The surface covered by the binder in this study is made of two helical stretches, a short strand and nearby loop residues, with hydrophobic side chains lying among charged ones. It belongs to an N4 Gp49/Sf6 Gp66 family protein from Paraburkholderia acidiphila, possibly one domain of it. All structures and binding effects described here come from computation, and none has been measured.

Target sequence: MTITEKRMEGANLEPQPYVSLADVQREIRSVHYFTAYDGVRGSTPPGLRSYVPRQALKAVTFCVLELRNGFIVTGESVCARDDAFDDEKGRAHALERAMEKLTGYVIYAWKSAQS

The binder is a nanobody, numbered sequentially along its chain.

Starting sequence: QVQLVESGGGLVQAGGSLRLSCAVSGRTSSVLAMGWFRQAPGKEREFVATIRWGDGSTLYADSVKGRFTISRDTAKNMVFLQMNSLKIEDTALYYCAVMWSLNGDELTDPDKVDYWGQGTQVTVSS

The two are predicted to dock like this:
């Protein structure tokens, strides 16, 4: 069903359960998105800037996954921004990057628990 | 990116049952939650039910609690809405929805839905 499930099948000498997308997602407590534009605007003291941050910074999207055990996983995307619809693609790509990292951690933890 | 295909709508008498299905395909690795929203003629789209993909936890609108059940099949990438004890006021266009969020207040807000299906009509007659 997932790429992770297929990649695990060929490597093992003994039966083991698959790490599914649902297993990976079960580790997530919350999901947060923001752009570099949001970050610069939010961190700029009110009296020190004469204009808003450059619109090009909206092309960088961050995704932060807070896991149920308190660990933090992030993902980022950078795209050539030429219209407003890329905001949704930016969130989707940033989430995908974060999920790739999380999947690796979950597989490692699962393998470690099997000693 | 993702494709959503609803089915199962139709005409049913009050007190009857229907089961809606939604198949999700494409880049499904980022689907965090799925749900159903509905829109009656002349009204805004409203929350019906949402299920988190990972742990299967659910949220329901008060108007459907006890009558509707949302469920998922992670192997088939499908979400379902079992609608029992249907009332005339349940008549609406029912939309499958995908969210990139797990936060409860975002899972009930139509403005936070990331992908919509085409909708399937449910008509409840007396």
């Amino acid at each position: 069903m997932t790429i992770t499930e297929k990649r695990m099948e060929g490597a093992n000498l003994e039966p083991q359960p698959y790490v599914s997308l649902a297993d990976v997602q079960r580790e997530i407590r919350s999901v947060h998105y923001f752009t570099a534009y949001d970050g610069v605007r939010g961190s700029t003291p009110p009296g020190l800037r004469s204009y808003v941050p450059r619109q090009a910074l909206k092309a960088v999207t961050f995704c932060v996954l807070e896991l149920r055990n308190g660990f933090i996983v992030t993902g980022e995307s950078v795209c050539a921004r030429d219209d407003a619809f890329d905001d949704e693609k930016g969130r989707a790509h940033a989430l995908e990057r974060a999920m790739e990292k999380l999947t690796g951690y979950v597989i490692y933890a699962w393998k470690s628990a099997q000693s | 990116q993702v494709q959503l295909v609803e089915s199962g709508g139709g005409l049913v008498q009050a007190g009857g049952s229907l089961r809606l299905s939604c198949a999700v395909s494409g880049r499904t690795s980022s689907v965090l939650a799925m749900g159903w929203f509905r829109q009656a003629p002349g009204k805004e789209r409203e929350f019906v039910a949402t299920i988190r993909w990972g742990d299967g936890s659910t949220l329901y609108a008060d108007s459907v609690k006890g009558r509707f059940t949302i469920s998922r099949d992670t192997a088939k990438n499908m979400v379902f809405l079992q609608m029992n004890s249907l009332k005339i006021e349940d008549t609406a266009l029912y939309y499958c929805a995908v969210m990139w969020s797990l936060n409860g207040d975002e899972l009930t807000d139509p403005d936070k839905v990331d992908y919509w299906g085409q909708g399937t009509q449910v008509t409840v007659s007396s």

Each variant is compared with the parent sequence, meaning the best design so far. Target residues are always marked as such, and all others belong to the binder.

## Positions 32 and 102

Problem: What follows from Leu32Tyr/Leu102Val, in CDR1 and CDR3 respectively?

Solution: The variant is expected to be a weaker binder. In the parent, Leu32 rests against target Gln25, Val31 and Leu95, and Leu102 against target Ile28 and Val31. The variant has no reliable pose, and this pair alone cannot show which edit is responsible.

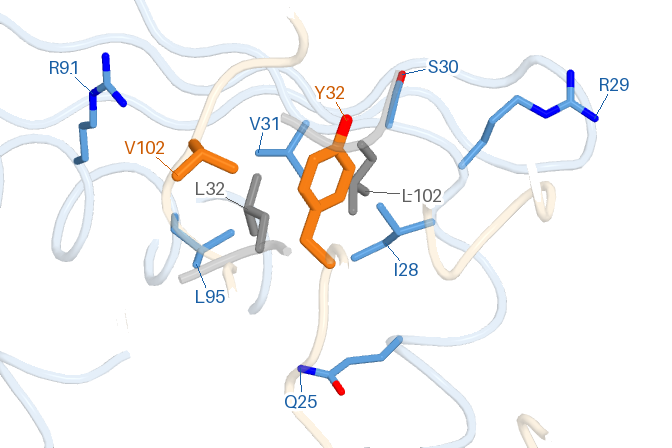
Leu32Tyr/Leu102Val near target Gln25, Ile28, Val31 and Leu95, with old side chains gray, new ones orange and target residues blue. Throughout, dashed lines are the polar contacts of just the one model drawn; the text counts only contacts that most of the models share.

## Aspartate at 54

Problem: How does Gly54Asp, in CDR2, affect the design?

Solution: A much weaker binder is expected. Gly54 hydrogen-bonds through its backbone to target Gln25 and Arg26. An acid might seem a good partner for that arginine, but no dependable complex emerges, perhaps because so close an approach leaves little room for a side chain.

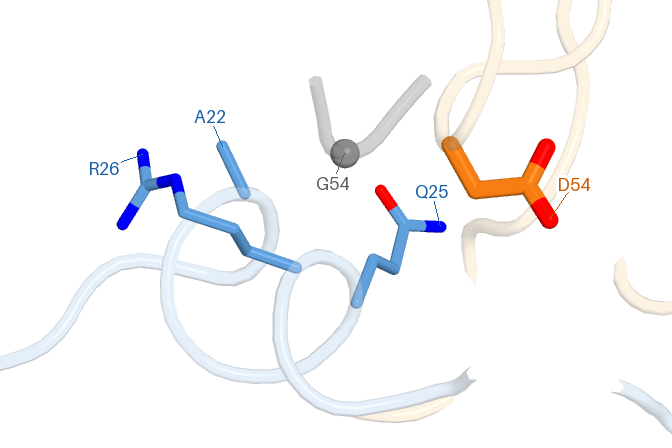
Gly54Asp with target Ala22, Gln25 and Arg26.

## Glutamine at 54

Problem: What about an uncharged edit, Gly54Gln?

Solution: This too is expected to be a much weaker binder. The pose that held glycine's backbone bonds again becomes uncertain. Charge alone is therefore an unlikely cause, and glycine's small size or backbone freedom probably matters.

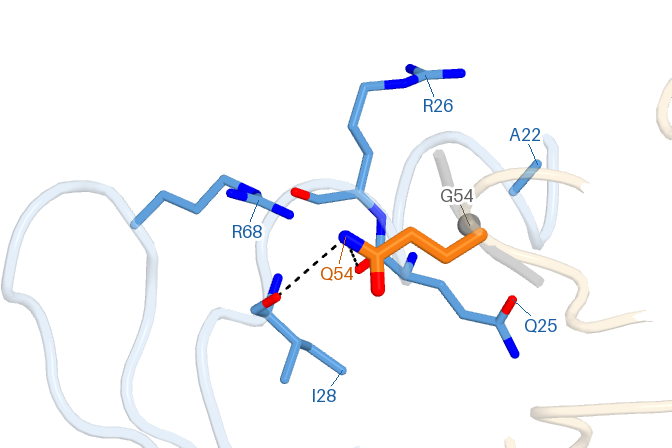
Gly54Gln with target Gln25, Arg26 and Arg68.

## Valine at 102

Problem: What does Leu102Val do by itself?

Solution: It is expected to make a much stronger binder, and it enters the parent sequence. Position 102 trades target Ile28 and Val31 for target Ser30. Leu32 loses touch with target Val31, while Asn103 gains a hydrogen bond to that residue's backbone. The shorter side chain may let CDR3 settle against the strand. The comparison also points to Tyr32 as the liability in the first variant.

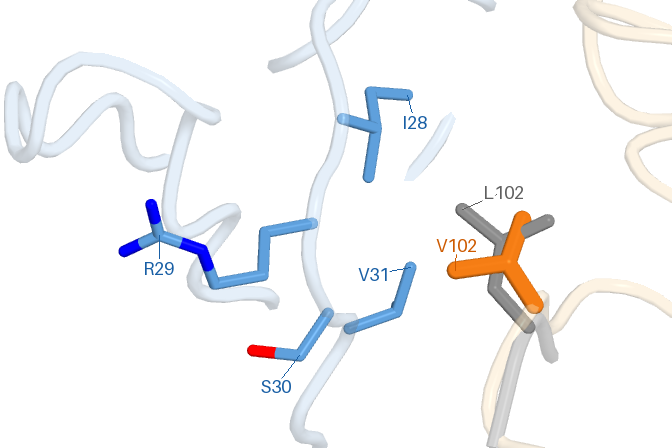
Leu102Val beside target Ile28, Arg29, Ser30 and Val31.

## Aromatics in CDR2

Problem: How does the loop respond to Gly54Tyr/Asp55Phe?

Solution: The variant is expected to be a far weaker binder. In the parent, the Gly54 backbone bonds to target Arg26 and Asp55 forms a salt bridge with target Arg68. The variant cannot be placed with confidence. Added bulk and the missing charge could both contribute.

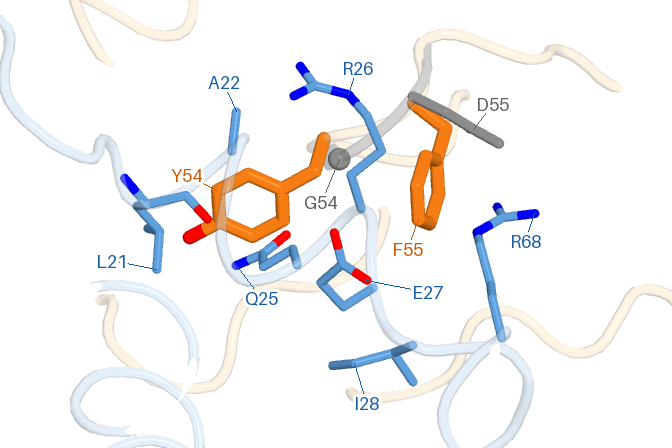
Gly54Tyr/Asp55Phe laid onto the earlier design's pose, with target Gln25, Arg26 and Arg68.

## Tyrosine at 100

Problem: What comes of exchanging aromatics in CDR3 with Trp100Tyr?

Solution: The result is expected to be a stronger binder and becomes the parent. Tyrosine keeps the backbone hydrogen bond to target Tyr33 and the packing on target Ala92 and Leu95, though it no longer packs on target Tyr33. It also touches and hydrogen-bonds to target Glu88, plausibly because a hydroxyl suits a carboxylate. Elsewhere, Tyr115 meets target Glu88 and Asp55 meets target Arg26.

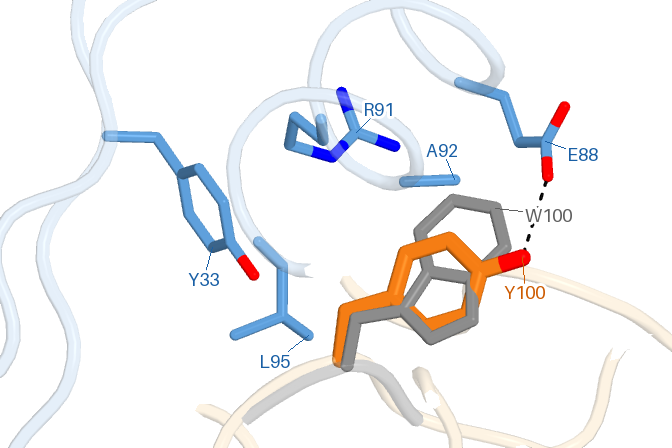
Trp100Tyr among target Tyr33, Glu88, Ala92 and Leu95.

## Positions 27 and 54

Problem: Where does Arg27Tyr/Gly54Met, spanning CDR1 and CDR2, lead?

Solution: It leads to what is expected to be a much weaker binder. Arg27's salt bridge with target Glu96 becomes a hydrogen bond from tyrosine, which also leans on target Ala92. Met54 lies against target Gln25 but lacks glycine's backbone bonds. Trp53 and Asp55 lose packing too, suggesting that CDR2 is displaced, although either edit could be costly.

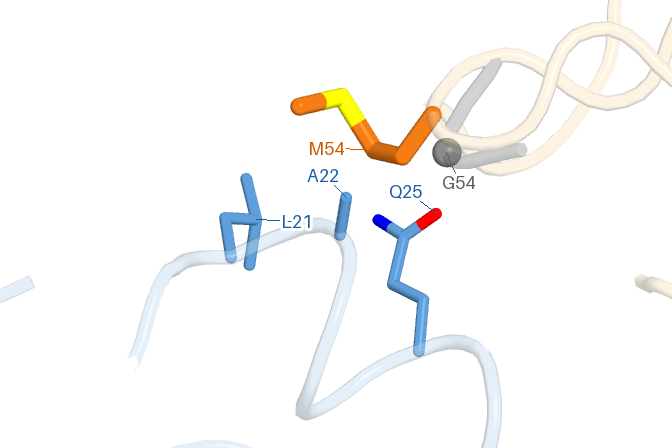
Gly54Met near target Leu21, Ala22 and Gln25, with the old binder laid onto the new pose.

## Glutamine at 32

Problem: What is the effect of the polar edit Leu32Gln?

Solution: Expect a much weaker binder. Leucine packs between target Gln25 and Leu95, whereas glutamine keeps only the latter contact. An amide is probably a poor fit for this largely hydrophobic spot.

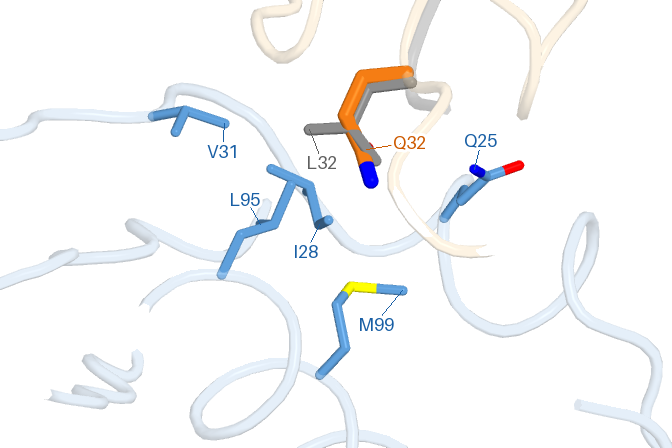
Leu32Gln with target Gln25, Val31 and Leu95.

## Positions 32 and 115

Problem: How does Leu32Ile fare together with Tyr115Gln in CDR3?

Solution: Together they are expected to give a far weaker binder. The parent has Leu32 on target Gln25 and Leu95 and Tyr115 on target Glu88, but the variant's placement is unresolved. Isoleucine's different branching may matter, as may the missing ring.

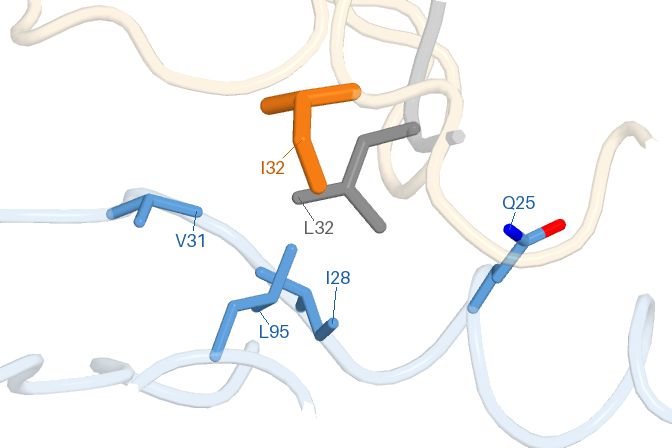
Leu32Ile with target Gln25, Ile28, Val31 and Leu95.

## Positions 100 and 103

Problem: What does Tyr100Phe/Asn103Asp do to CDR3?

Solution: This variant is expected to be a much weaker binder. Phe100 keeps the backbone bond and its contact with target Ala92 but loses target Glu88 and Leu95. Unlike asparagine, Asp103 has no side-chain donor, and it leaves both target Ser30 and the backbone of target Val31. Asp114 also comes near the like charge of target Glu88. The two edits' shares cannot be separated.

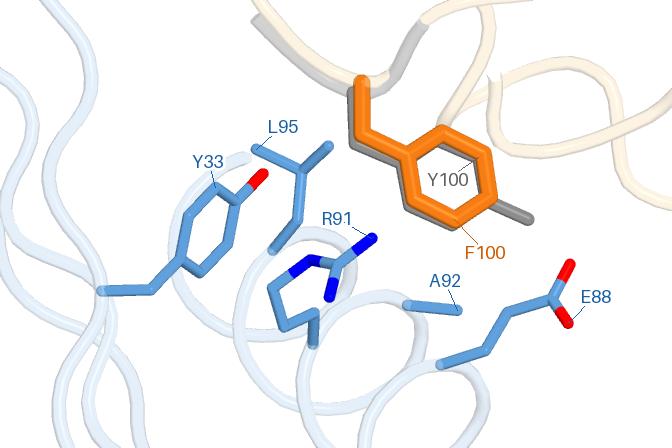
Tyr100Phe with target Tyr33, Glu88, Ala92 and Leu95.

## Positions 53 and 100

Problem: What happens when Trp53Leu/Tyr100Met replaces a ring in both CDR2 and CDR3?

Solution: A stronger binder is expected, and both edits are carried forward. Trp53 packs on target Gln25, while Leu53 only grazes it and target Ala22. Met100 keeps the backbone bond and lies along target Arg91, Ala92 and Leu95, with Tyr115 taking over the hydrogen bond to target Glu88. Binder Ser30 loses a bond to the backbone of target Ala92, but framework Arg72 no longer sits near the like-charged target Arg26. This variant alone cannot assign the credit.

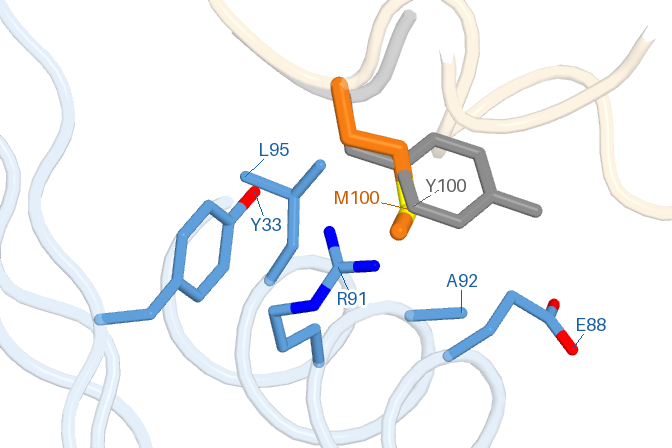
Tyr100Met among target Glu88, Arg91, Ala92 and Leu95.

## Phenylalanine at 32, glycine at 115

Problem: How does Leu32Phe/Tyr115Gly compare with the parent?

Solution: It is expected to be a weaker binder. Phe32 keeps leucine's partners and adds target Ile28, Val31 and Met99. However, Gly115 gives up both the packing and the bond at target Glu88, and Arg27 loses a hydrogen bond to target His93. The wider hydrophobic contact apparently does not compensate.

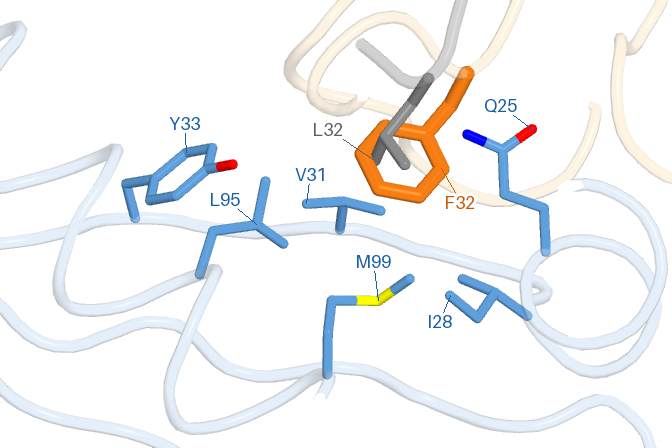
Leu32Phe among target Gln25, Ile28, Val31, Leu95 and Met99.

## Positions 53 and 54

Problem: What does CDR2 make of Leu53Ala/Gly54Asn?

Solution: The pair is expected to yield a weaker binder. Ala53, like leucine, only brushes target Gln25. Asn54 bonds to the backbone of target Ile28, but glycine's bond to target Gln25 disappears, as does the salt bridge from Asp55 to target Arg68. The new bond may come at the price of shifting the loop.

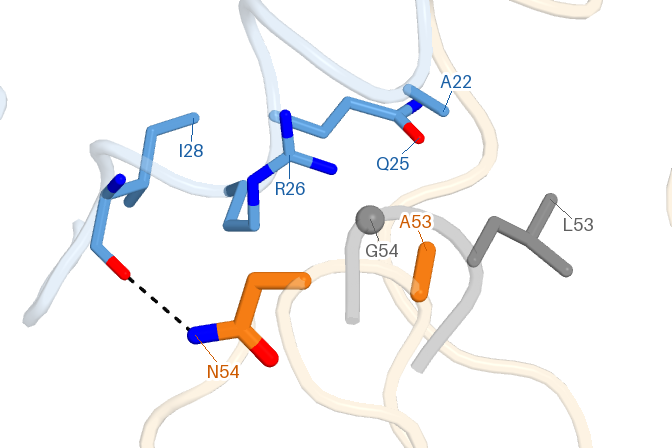
Leu53Ala/Gly54Asn with target Ala22, Gln25, Arg26 and Ile28.

## Positions 32 and 53

Problem: What if Leu32Gly/Leu53Tyr removes one side chain and enlarges another?

Solution: The expectation is a much weaker binder. No trustworthy pose is found. Glycine cannot supply Leu32's packing on target Gln25 and Leu95, and Tyr53 adds bulk where leucine makes only light contact. Either could be responsible.

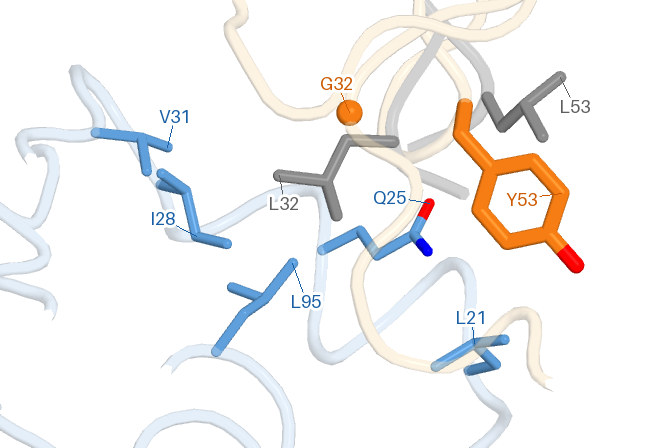
Leu32Gly/Leu53Tyr laid onto the earlier design's pose, with target Leu21, Gln25 and Leu95.

## Tryptophan at 100

Problem: How does Met100Trp, restoring the starting residue, behave in the present parent?

Solution: It is expected to be a much weaker binder. Tryptophan keeps methionine's contacts and adds target Glu88, and binder Ser30 and Leu32 gain contacts too. Yet Tyr115 loses both its packing and its bond at target Glu88. The large ring may crowd it out without offering a replacement bond.

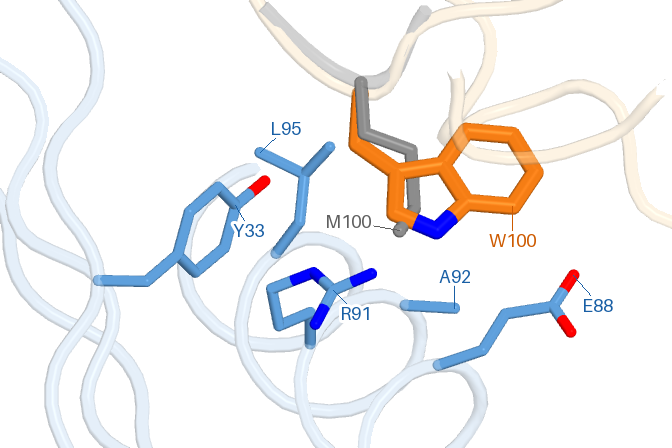
Met100Trp with target Glu88, Arg91, Ala92 and Leu95.

## Methionine and tyrosine at 100

Problem: And what of Met100Tyr?

Solution: This is expected to be about as strong a binder as the parent, which keeps methionine. Tyr100 gives up target Arg91 and Leu95 but takes over the bond to target Glu88 from Tyr115, while binder Ser30 and Leu32 gain contacts. Either tyrosine seems able to satisfy the glutamate. The tie also suggests that Trp53Leu supplied the earlier paired gain.

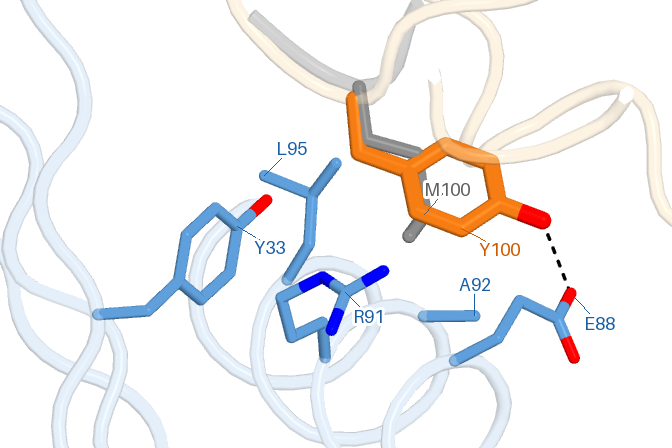
Met100Tyr with target Tyr33, Glu88, Arg91 and Ala92.

## Glutamate at 28

Problem: What is the consequence of Thr28Glu in CDR1?

Solution: A far weaker binder is expected. Thr28 only skims target Leu21, yet with glutamate the complex has no well-defined pose. The contacts do not explain this result.

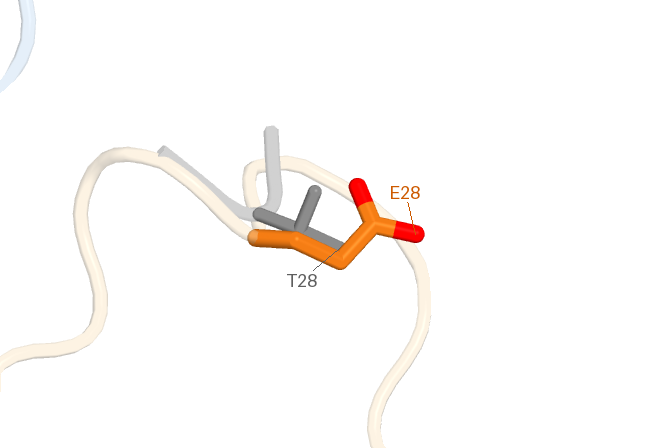
Thr28Glu, with no target residue close enough to be drawn.

## What the target wants

The best design overall carries Trp53Leu/Trp100Met/Leu102Val. It has a confidently modelled interface and is expected to be a much stronger binder than the starting nanobody.

Final sequence: QVQLVESGGGLVQAGGSLRLSCAVSGRTSSVLAMGWFRQAPGKEREFVATIRLGDGSTLYADSVKGRFTISRDTAKNMVFLQMNSLKIEDTALYYCAVMMSVNGDELTDPDKVDYWGQGTQVTVSS

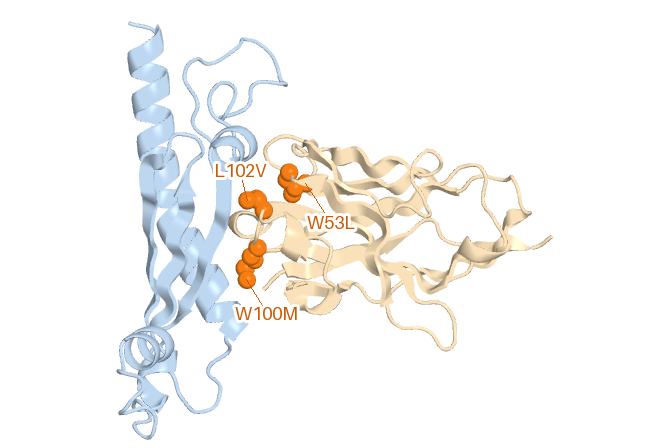
The whole final complex, target pale blue and binder pale orange, with side chains that differ from the start as orange spheres.

In CDR3, the predictions favor a compact valine at 102, beside Asn103 bonded to the backbone of the target strand. Position 100 bonds through its backbone to target Tyr33 and suits methionine or tyrosine rather than tryptophan. Both preferred residues leave target Glu88 with a tyrosine partner, at 115 or 100.

In CDR1 and CDR2, they favor leucine at 32 against target Gln25 and Leu95, glycine at 54 for a close backbone approach, and probably leucine over tryptophan at 53. Three salt bridges persist, though none is tested alone: Arg27 to target Glu96, Asp55 to target Arg68 and Asp114 to target Arg91.

They disfavor any tested side chain at 54, glutamine or tyrosine at 32, and glutamate at 28. On this surface, added bulk and extra contacts appear to be worth less than keeping the polar partners paired.